The surface that the binder covered on the anaerobic ribonucleoside-triphosphate reductase of a Parcubacteria group organism was mostly helical, with a strand and loop at one edge. It combined hydrophobic patches with acidic and basic side chains. The binder was a helical miniprotein of 94 residues. All structures and binding changes described here were computed, and none was measured in the laboratory.

Target sequence: MKVLKRDGSQEEFDVEKLKISIVAAAKDAEVDSSQFAESVAQTVAQGFSGKDQIGFSEIRDAVLVELAKVAPTAVEAWKNHEKGVKGLLTQ

Starting binder: SKEEEAKALLKQLIKLLDEEQKKAFKKIIKVGEEILEDVADFYEDLFKYLAFSLIFESFTAEEYASVAAKIGIKYAKEQGKEDKKEELIKAIKQ

The binder's third helix lay against the target helix bearing I20, A24 and D28. Its first helix flanked that contact, while a loop and its fourth helix reached the target's L88 and L89. Each mutant was made from, and compared with, the best design so far.

The first mutant was F52R+I55M, both in the third helix. F52 had rested against the target's W78, H81 and E82, and I55 against its F13, K17, L18 and I59. The computed verdict was greatly improved binding, and both swaps were kept. R52 still met the target's W78 and H81, but also reached S21, A24 and A25 and formed a salt bridge with D28. M55 retained most of the old contacts. Arginine probably suited a site with both aromatic walls and a nearby acid, although neither swap was tried alone.

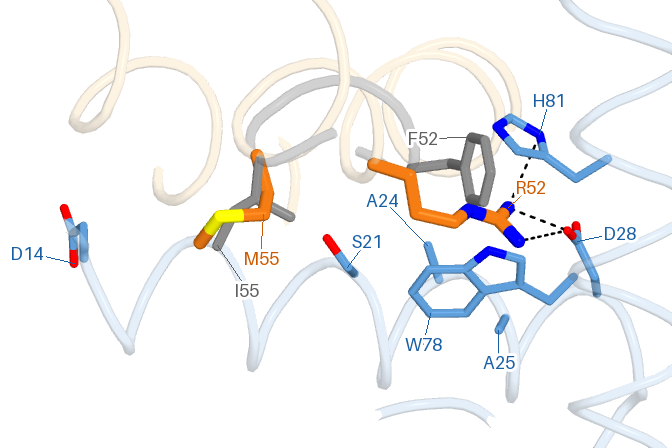
F52R+I55M near the target's S21, D28, W78 and H81, with old side chains gray, new ones orange and target residues blue. Only one of the repeated predictions is pictured each time, with dashes for its possible hydrogen bonds; the text counts only contacts that most of the models share.

A51G removed a third-helix methyl group that touched the target's I20. In silico, affinity declined relative to the best design so far. G51 made a backbone hydrogen bond to the target's S21 but lost I20. Glycine may have both left a gap and loosened the helix.

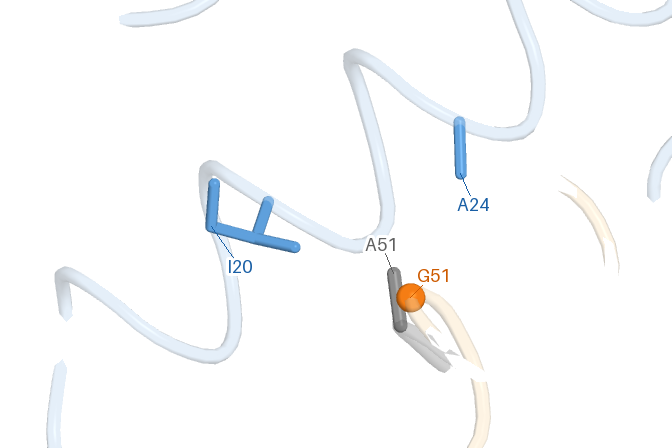
A51G beside the target's I20 and A24.

I28V shortened a second-helix side chain that had no lasting contact with the target. In the modelled complex, the swap was affinity-neutral, and it was set aside. Valine also stayed clear of the interface.

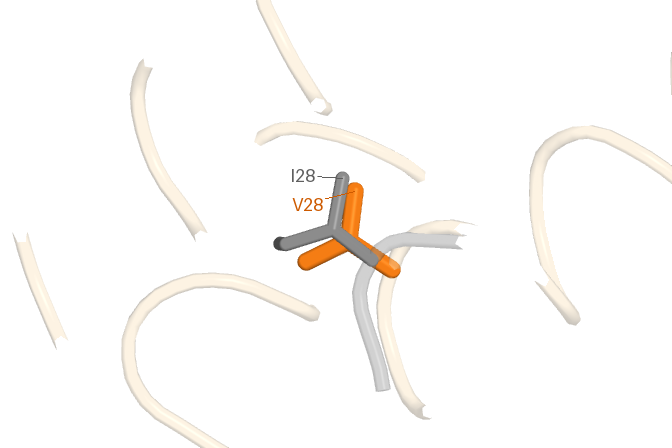
I28V, with no target residue close enough to be drawn.

In E44P+E57D, the third helix's E44 had touched the target's K27, while the loop's E57 had made a backbone hydrogen bond to its K5 and a salt bridge with its R6. The predicted verdict was reduced binding. D57 kept both interactions, whereas P44 lost touch with the target. Proline, which lacks an amide hydrogen, may have disturbed the helix, but the shorter acid could also have contributed.

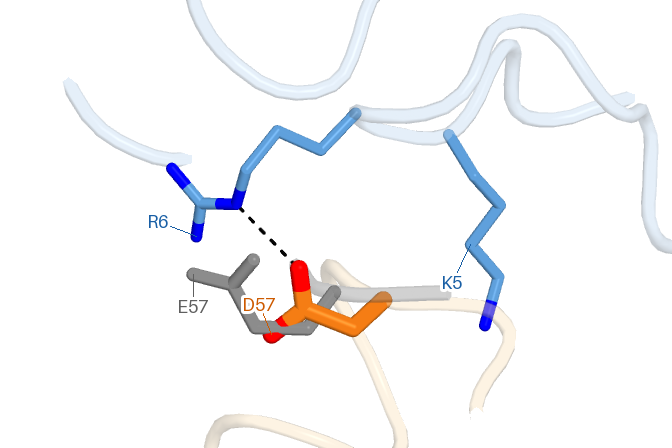
The E57D swap beside the target's K5 and R6.

E57Y+F59I replaced the same glutamate along with the loop's F59, which lay against the target's L89. Computed affinity fell below that of the best design so far. Y57 touched the target's R6, V85 and L89, but had only a hydrogen bond to R6 in place of the salt bridge, and I59 merely grazed L89. The added contacts apparently did not repay the lost charge, the lost ring, or both.

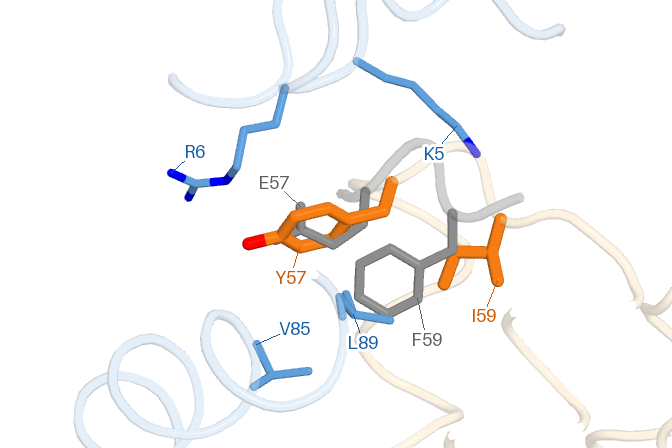
E57Y+F59I among the target's K5, R6, V85 and L89.

F47I+R52L altered the third helix, where F47 covered the target's I20, V23, A24 and K27 and R52 paired with its D28. In the complex, the pair was predicted to be strongly affinity-reducing. I47 made no lasting contact, and L52 held only the target's H81. Both replacements seemed too short to span their sites, and leucine could not form a salt bridge.

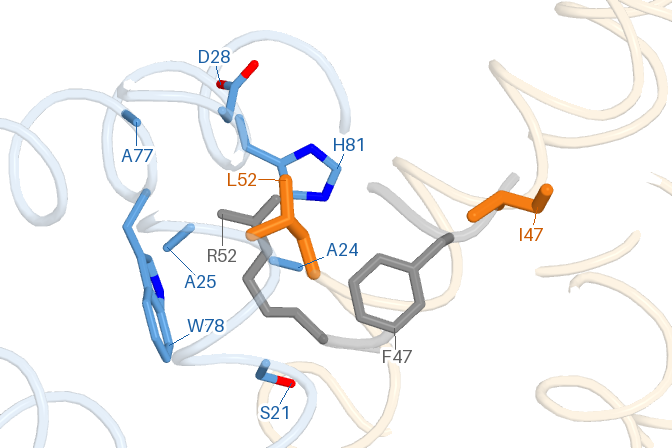
F47I+R52L near the target's A24, D28, W78 and H81.

In M55P+V67S, M55 had nestled against the target's K17, L18 and I59, and the fourth helix's V67 against its L88 and L89. The modelled verdict was much weaker binding. P55 exchanged the target's I59 for S21, and S67 left both leucines. Proline probably reached less deeply, while serine offered little to a hydrophobic patch.

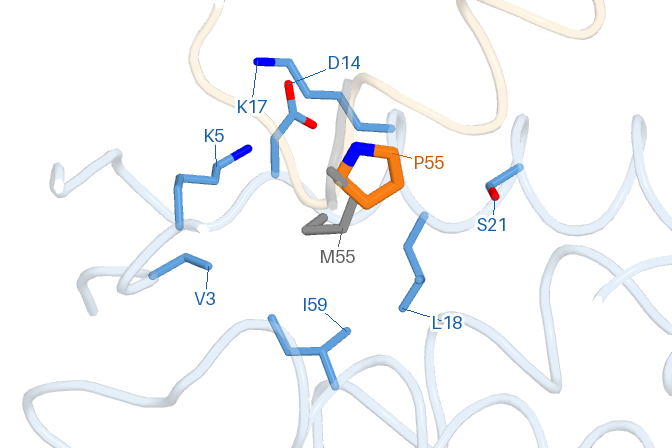
The M55P swap near the target's K17, L18, S21 and I59.

F47D put an acid in place of the ring covering the target's I20, V23, A24 and K27. In silico, affinity dropped far below that of the best design so far. The binder could no longer be placed reliably, so new contacts could not be read. A carboxylate is costly to strip of water, and this largely nonpolar patch probably gave little in return.

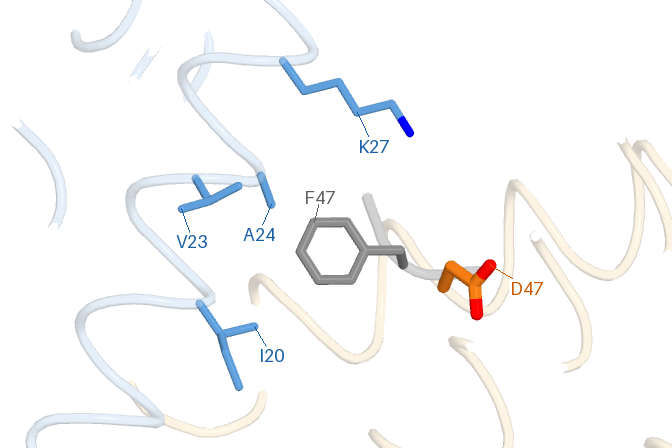
F47D beside the target's I20, V23, A24 and K27.

In L16Q+F56T, the first helix's L16 had lain along the target's E16, K17 and I20, and the binder's F56 had met the target's own F56, I59, R60 and W78. The pair was affinity-neutral in the modelled complex and was not retained. Q16 preserved the leucine's contacts. T56 kept only the target's F56 but gained a backbone hydrogen bond with R6, which may have offset the loss of so much aromatic surface.

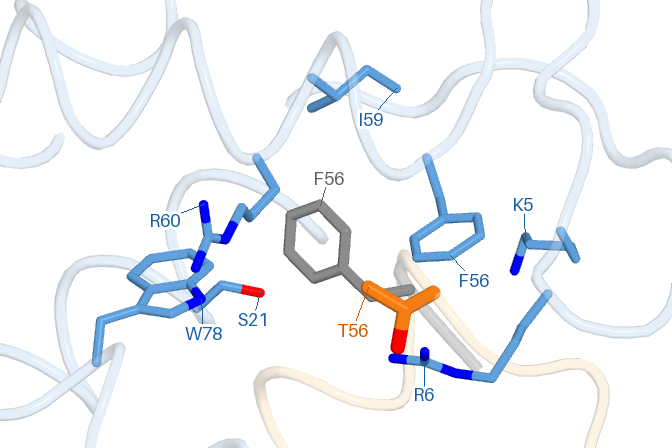
The F56T swap near the target's R6, F56, I59, R60 and W78.

L13K changed a first-helix leucine that only brushed the target's I20. The computed verdict was greatly reduced binding, and no dependable arrangement of the complex emerged. So light a contact hardly explained the loss. The leucine may have supported the binder's own core, where a charge would be poorly tolerated.

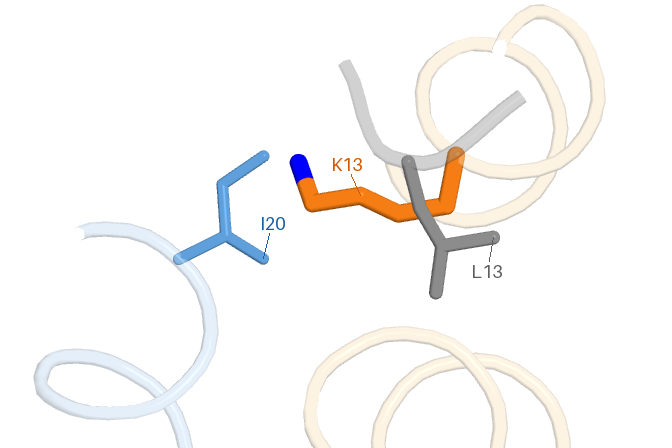
L13K beside the target's I20.

K48D+A51V changed a third-helix lysine that touched the target's K27 and paired with its D28, together with the alanine facing its I20. Predicted affinity declined steeply, and the binder's position became uncertain. Aspartate would have set like charges together at the target's D28, and valine may have crowded a tight spot. Either could have been responsible.

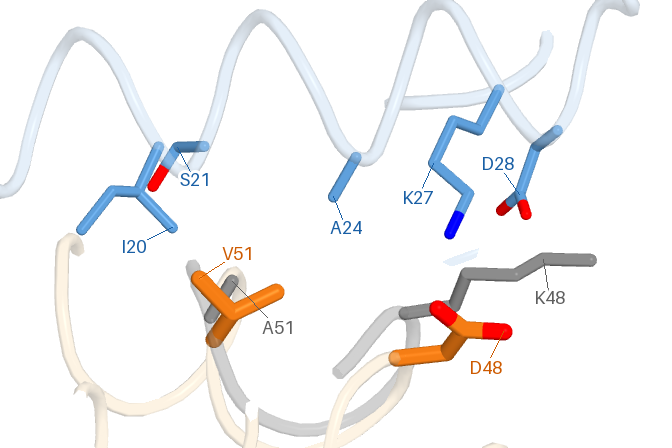
K48D+A51V near the target's I20, A24, K27 and D28.

I28V+A61P combined the earlier second-helix swap with one at the start of the fourth helix, and neither old residue had a lasting target contact. In the modelled complex, the pair was affinity-enhancing, and both swaps were carried forward. The new residues also stayed off the target. Since I28V alone had been neutral, A61P was the likelier cause, alone or with the valine. Proline fits well in a helix's first turn and may have steadied the preceding binding loop.

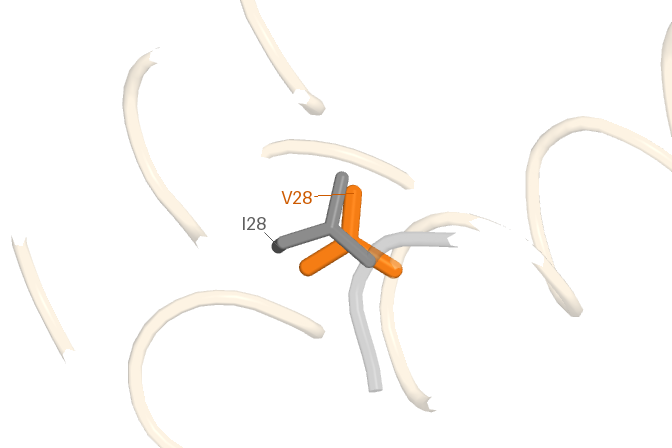
The I28V swap of this pair, with no target residue close enough to be drawn.

M55V shortened a side chain that now touched the target's V3, F13, K17 and L18. The predicted verdict was reduced binding. V55 met the target's K17 and I59 and hydrogen-bonded through the backbone to K5, but lost V3, F13 and L18. Long, flexible methionine apparently filled this pocket better.

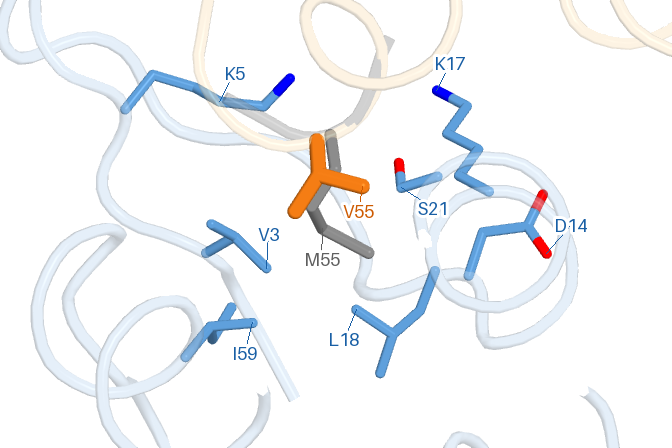
M55V near the target's V3, K5, K17, L18 and I59.

G32A added a methyl group in the second helix, where the glycine had no lasting target contact. In silico, affinity improved over the best design so far, and the swap was kept. A32 did not reach the target either, but the binder's Y49 gained hydrogen bonds to the backbone of the target's V85 and L88, and the binder's F59 met K86. Alanine favors helices more than glycine does, so a firmer fold may have positioned these residues better.

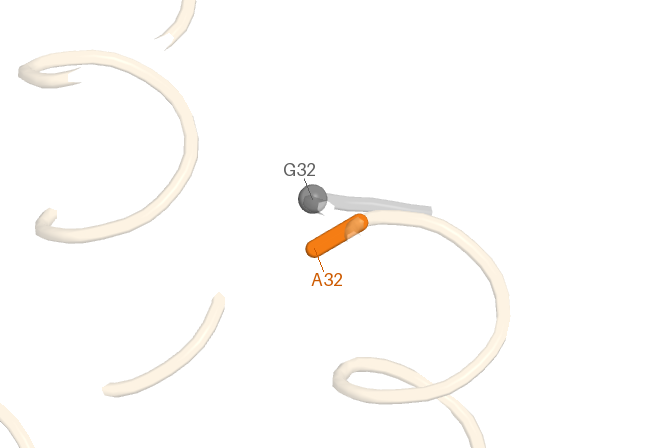
G32A, with no target residue close enough to be drawn.

R52Q+F59H replaced the arginine paired with the target's D28 and the ring lying against its K86 and L89. For the complex, this was computed to be a strongly affinity-reducing change. Q52 hydrogen-bonded to the backbone of the target's W78 and E82 but lost the salt bridge and the contacts with S21, A24 and A25. H59 kept only L89. As with leucine, the result suggested that position 52 benefited from arginine's reach and charge, though histidine may have shared the blame.

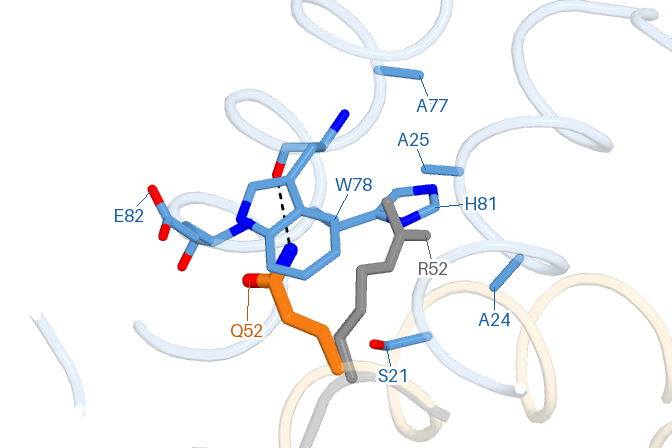
The R52Q swap near the target's S21, A24, W78, H81 and E82.

E57I+F59Y returned to the loop, where E57 now formed salt bridges with the target's R6 and K86, and F59 touched its K86 and L89. The modelled verdict was much weaker binding. I57 met only the target's D7, losing the salt bridges and the backbone bond to K5, while Y59 retained just L89. Removing an acid from between basic residues was a plausible cause, although the tyrosine's effect could not be separated.

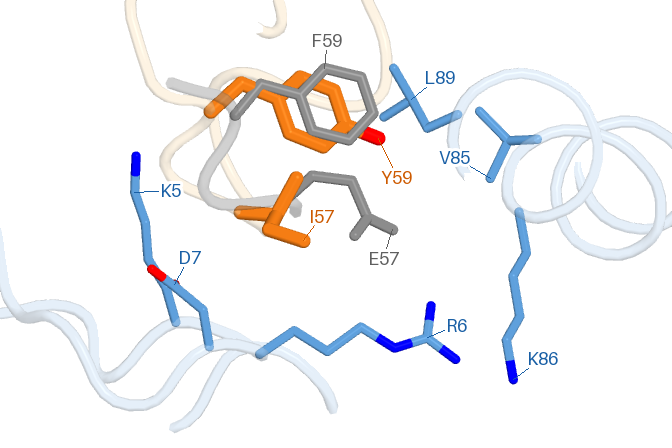
E57I+F59Y among the target's K5, R6, D7, K86 and L89.

K70R changed a fourth-helix lysine that hydrogen-bonded to the backbone of the target's L88 and Q91. Computed affinity declined relative to the best design so far. R70 touched both residues but kept only the bond to L88, and the binder's Y49 lost its bonds to the target's V85 and L88. The charge was unchanged, so the broader guanidinium group probably fitted this helix end less well.

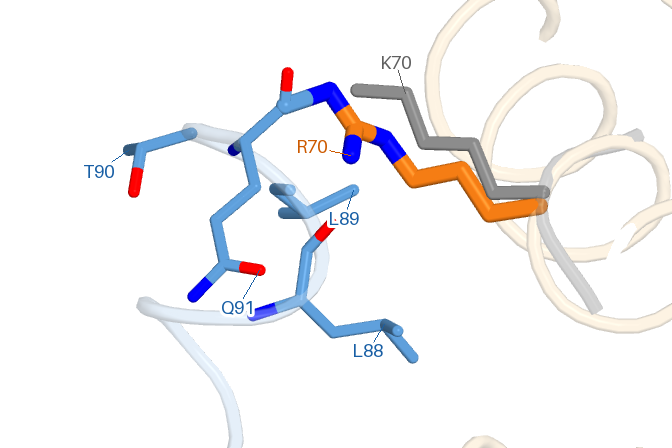
K70R beside the target's L88, L89, T90 and Q91.

In L9Y+K48R, the first helix's L9 had touched the target's V23 and K27, and K48 had touched its K27 and paired with its D28. The pair was predicted to be affinity-neutral in the complex and was left behind. Both new residues reproduced the old contacts, suggesting room for larger side chains of compatible chemistry. Elsewhere, the binder's E44 gained a salt bridge with the target's K27, while its Y49 lost hydrogen bonds.

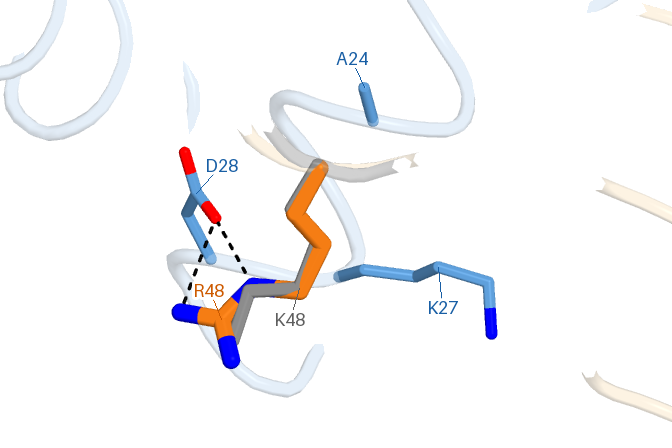
The K48R swap beside the target's A24, K27 and D28.

F47M+K70P replaced the ring over the target's I20, V23, A24 and K27 and the lysine bonded to its L88 and Q91. The computed verdict was greatly reduced binding. M47 held only the target's K27, and P70 made no lasting contact. Methionine apparently could not cover the patch as the flat ring had, and proline removed hydrogen bonds while perhaps distorting the fourth helix.

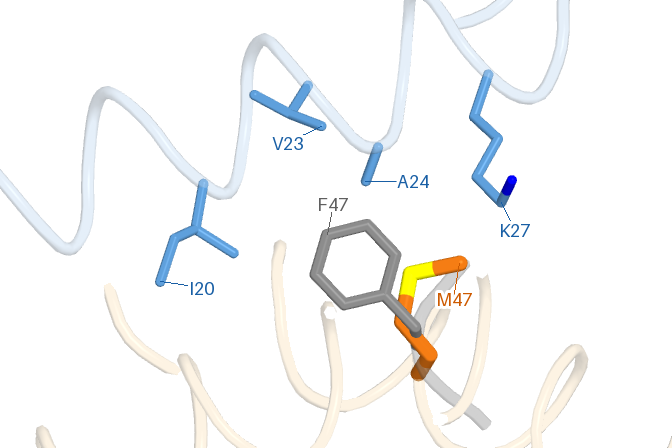
The F47M swap beside the target's I20, V23, A24 and K27.

The best design overall carried I28V+G32A+F52R+I55M+A61P. It was predicted to bind far better than the starting binder, with a confidently modelled interface.

Final binder: SKEEEAKALLKQLIKLLDEEQKKAFKKVIKVAEEILEDVADFYEDLFKYLARSLMFESFTPEEYASVAAKIGIKYAKEQGKEDKKEELIKAIKQ

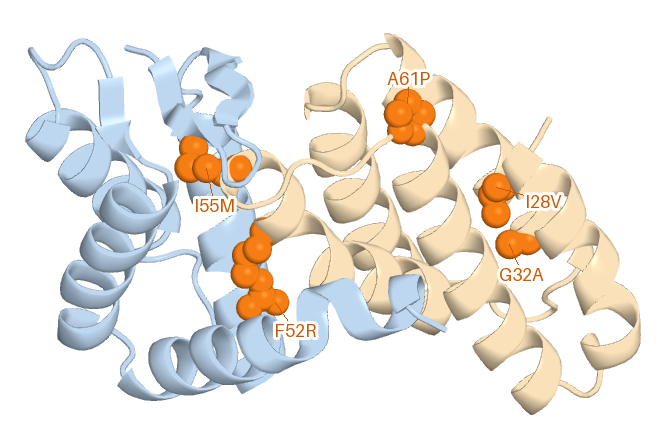
The final complex, with the target pale blue, the binder pale orange and the side chains that differ from the start as orange spheres.

On this target, the predictions favored a binder with phenylalanine at 47 over the target's I20, V23 and A24, leucine at 13, alanine at 51 and a long hydrophobic side chain at 55. They favored complementary charges around that center: lysine or arginine at 48 and arginine at 52 for the target's D28, and glutamate at 57 for its R6 and K86. Near the target's L88 and L89, the preferred design kept Y49, F59, V67 and K70. Several of these preferences rested on paired swaps, as did the apparent tolerance at binder positions 9, 16 and 56. Away from the interface, the predictions favored alanine at 32 and probably proline at the start of the fourth helix. They argued against charges at 13 or 47, an acid facing the target's D28, the loss of the salt bridges made by 52 and 57, and glycine or proline within the contacting helices.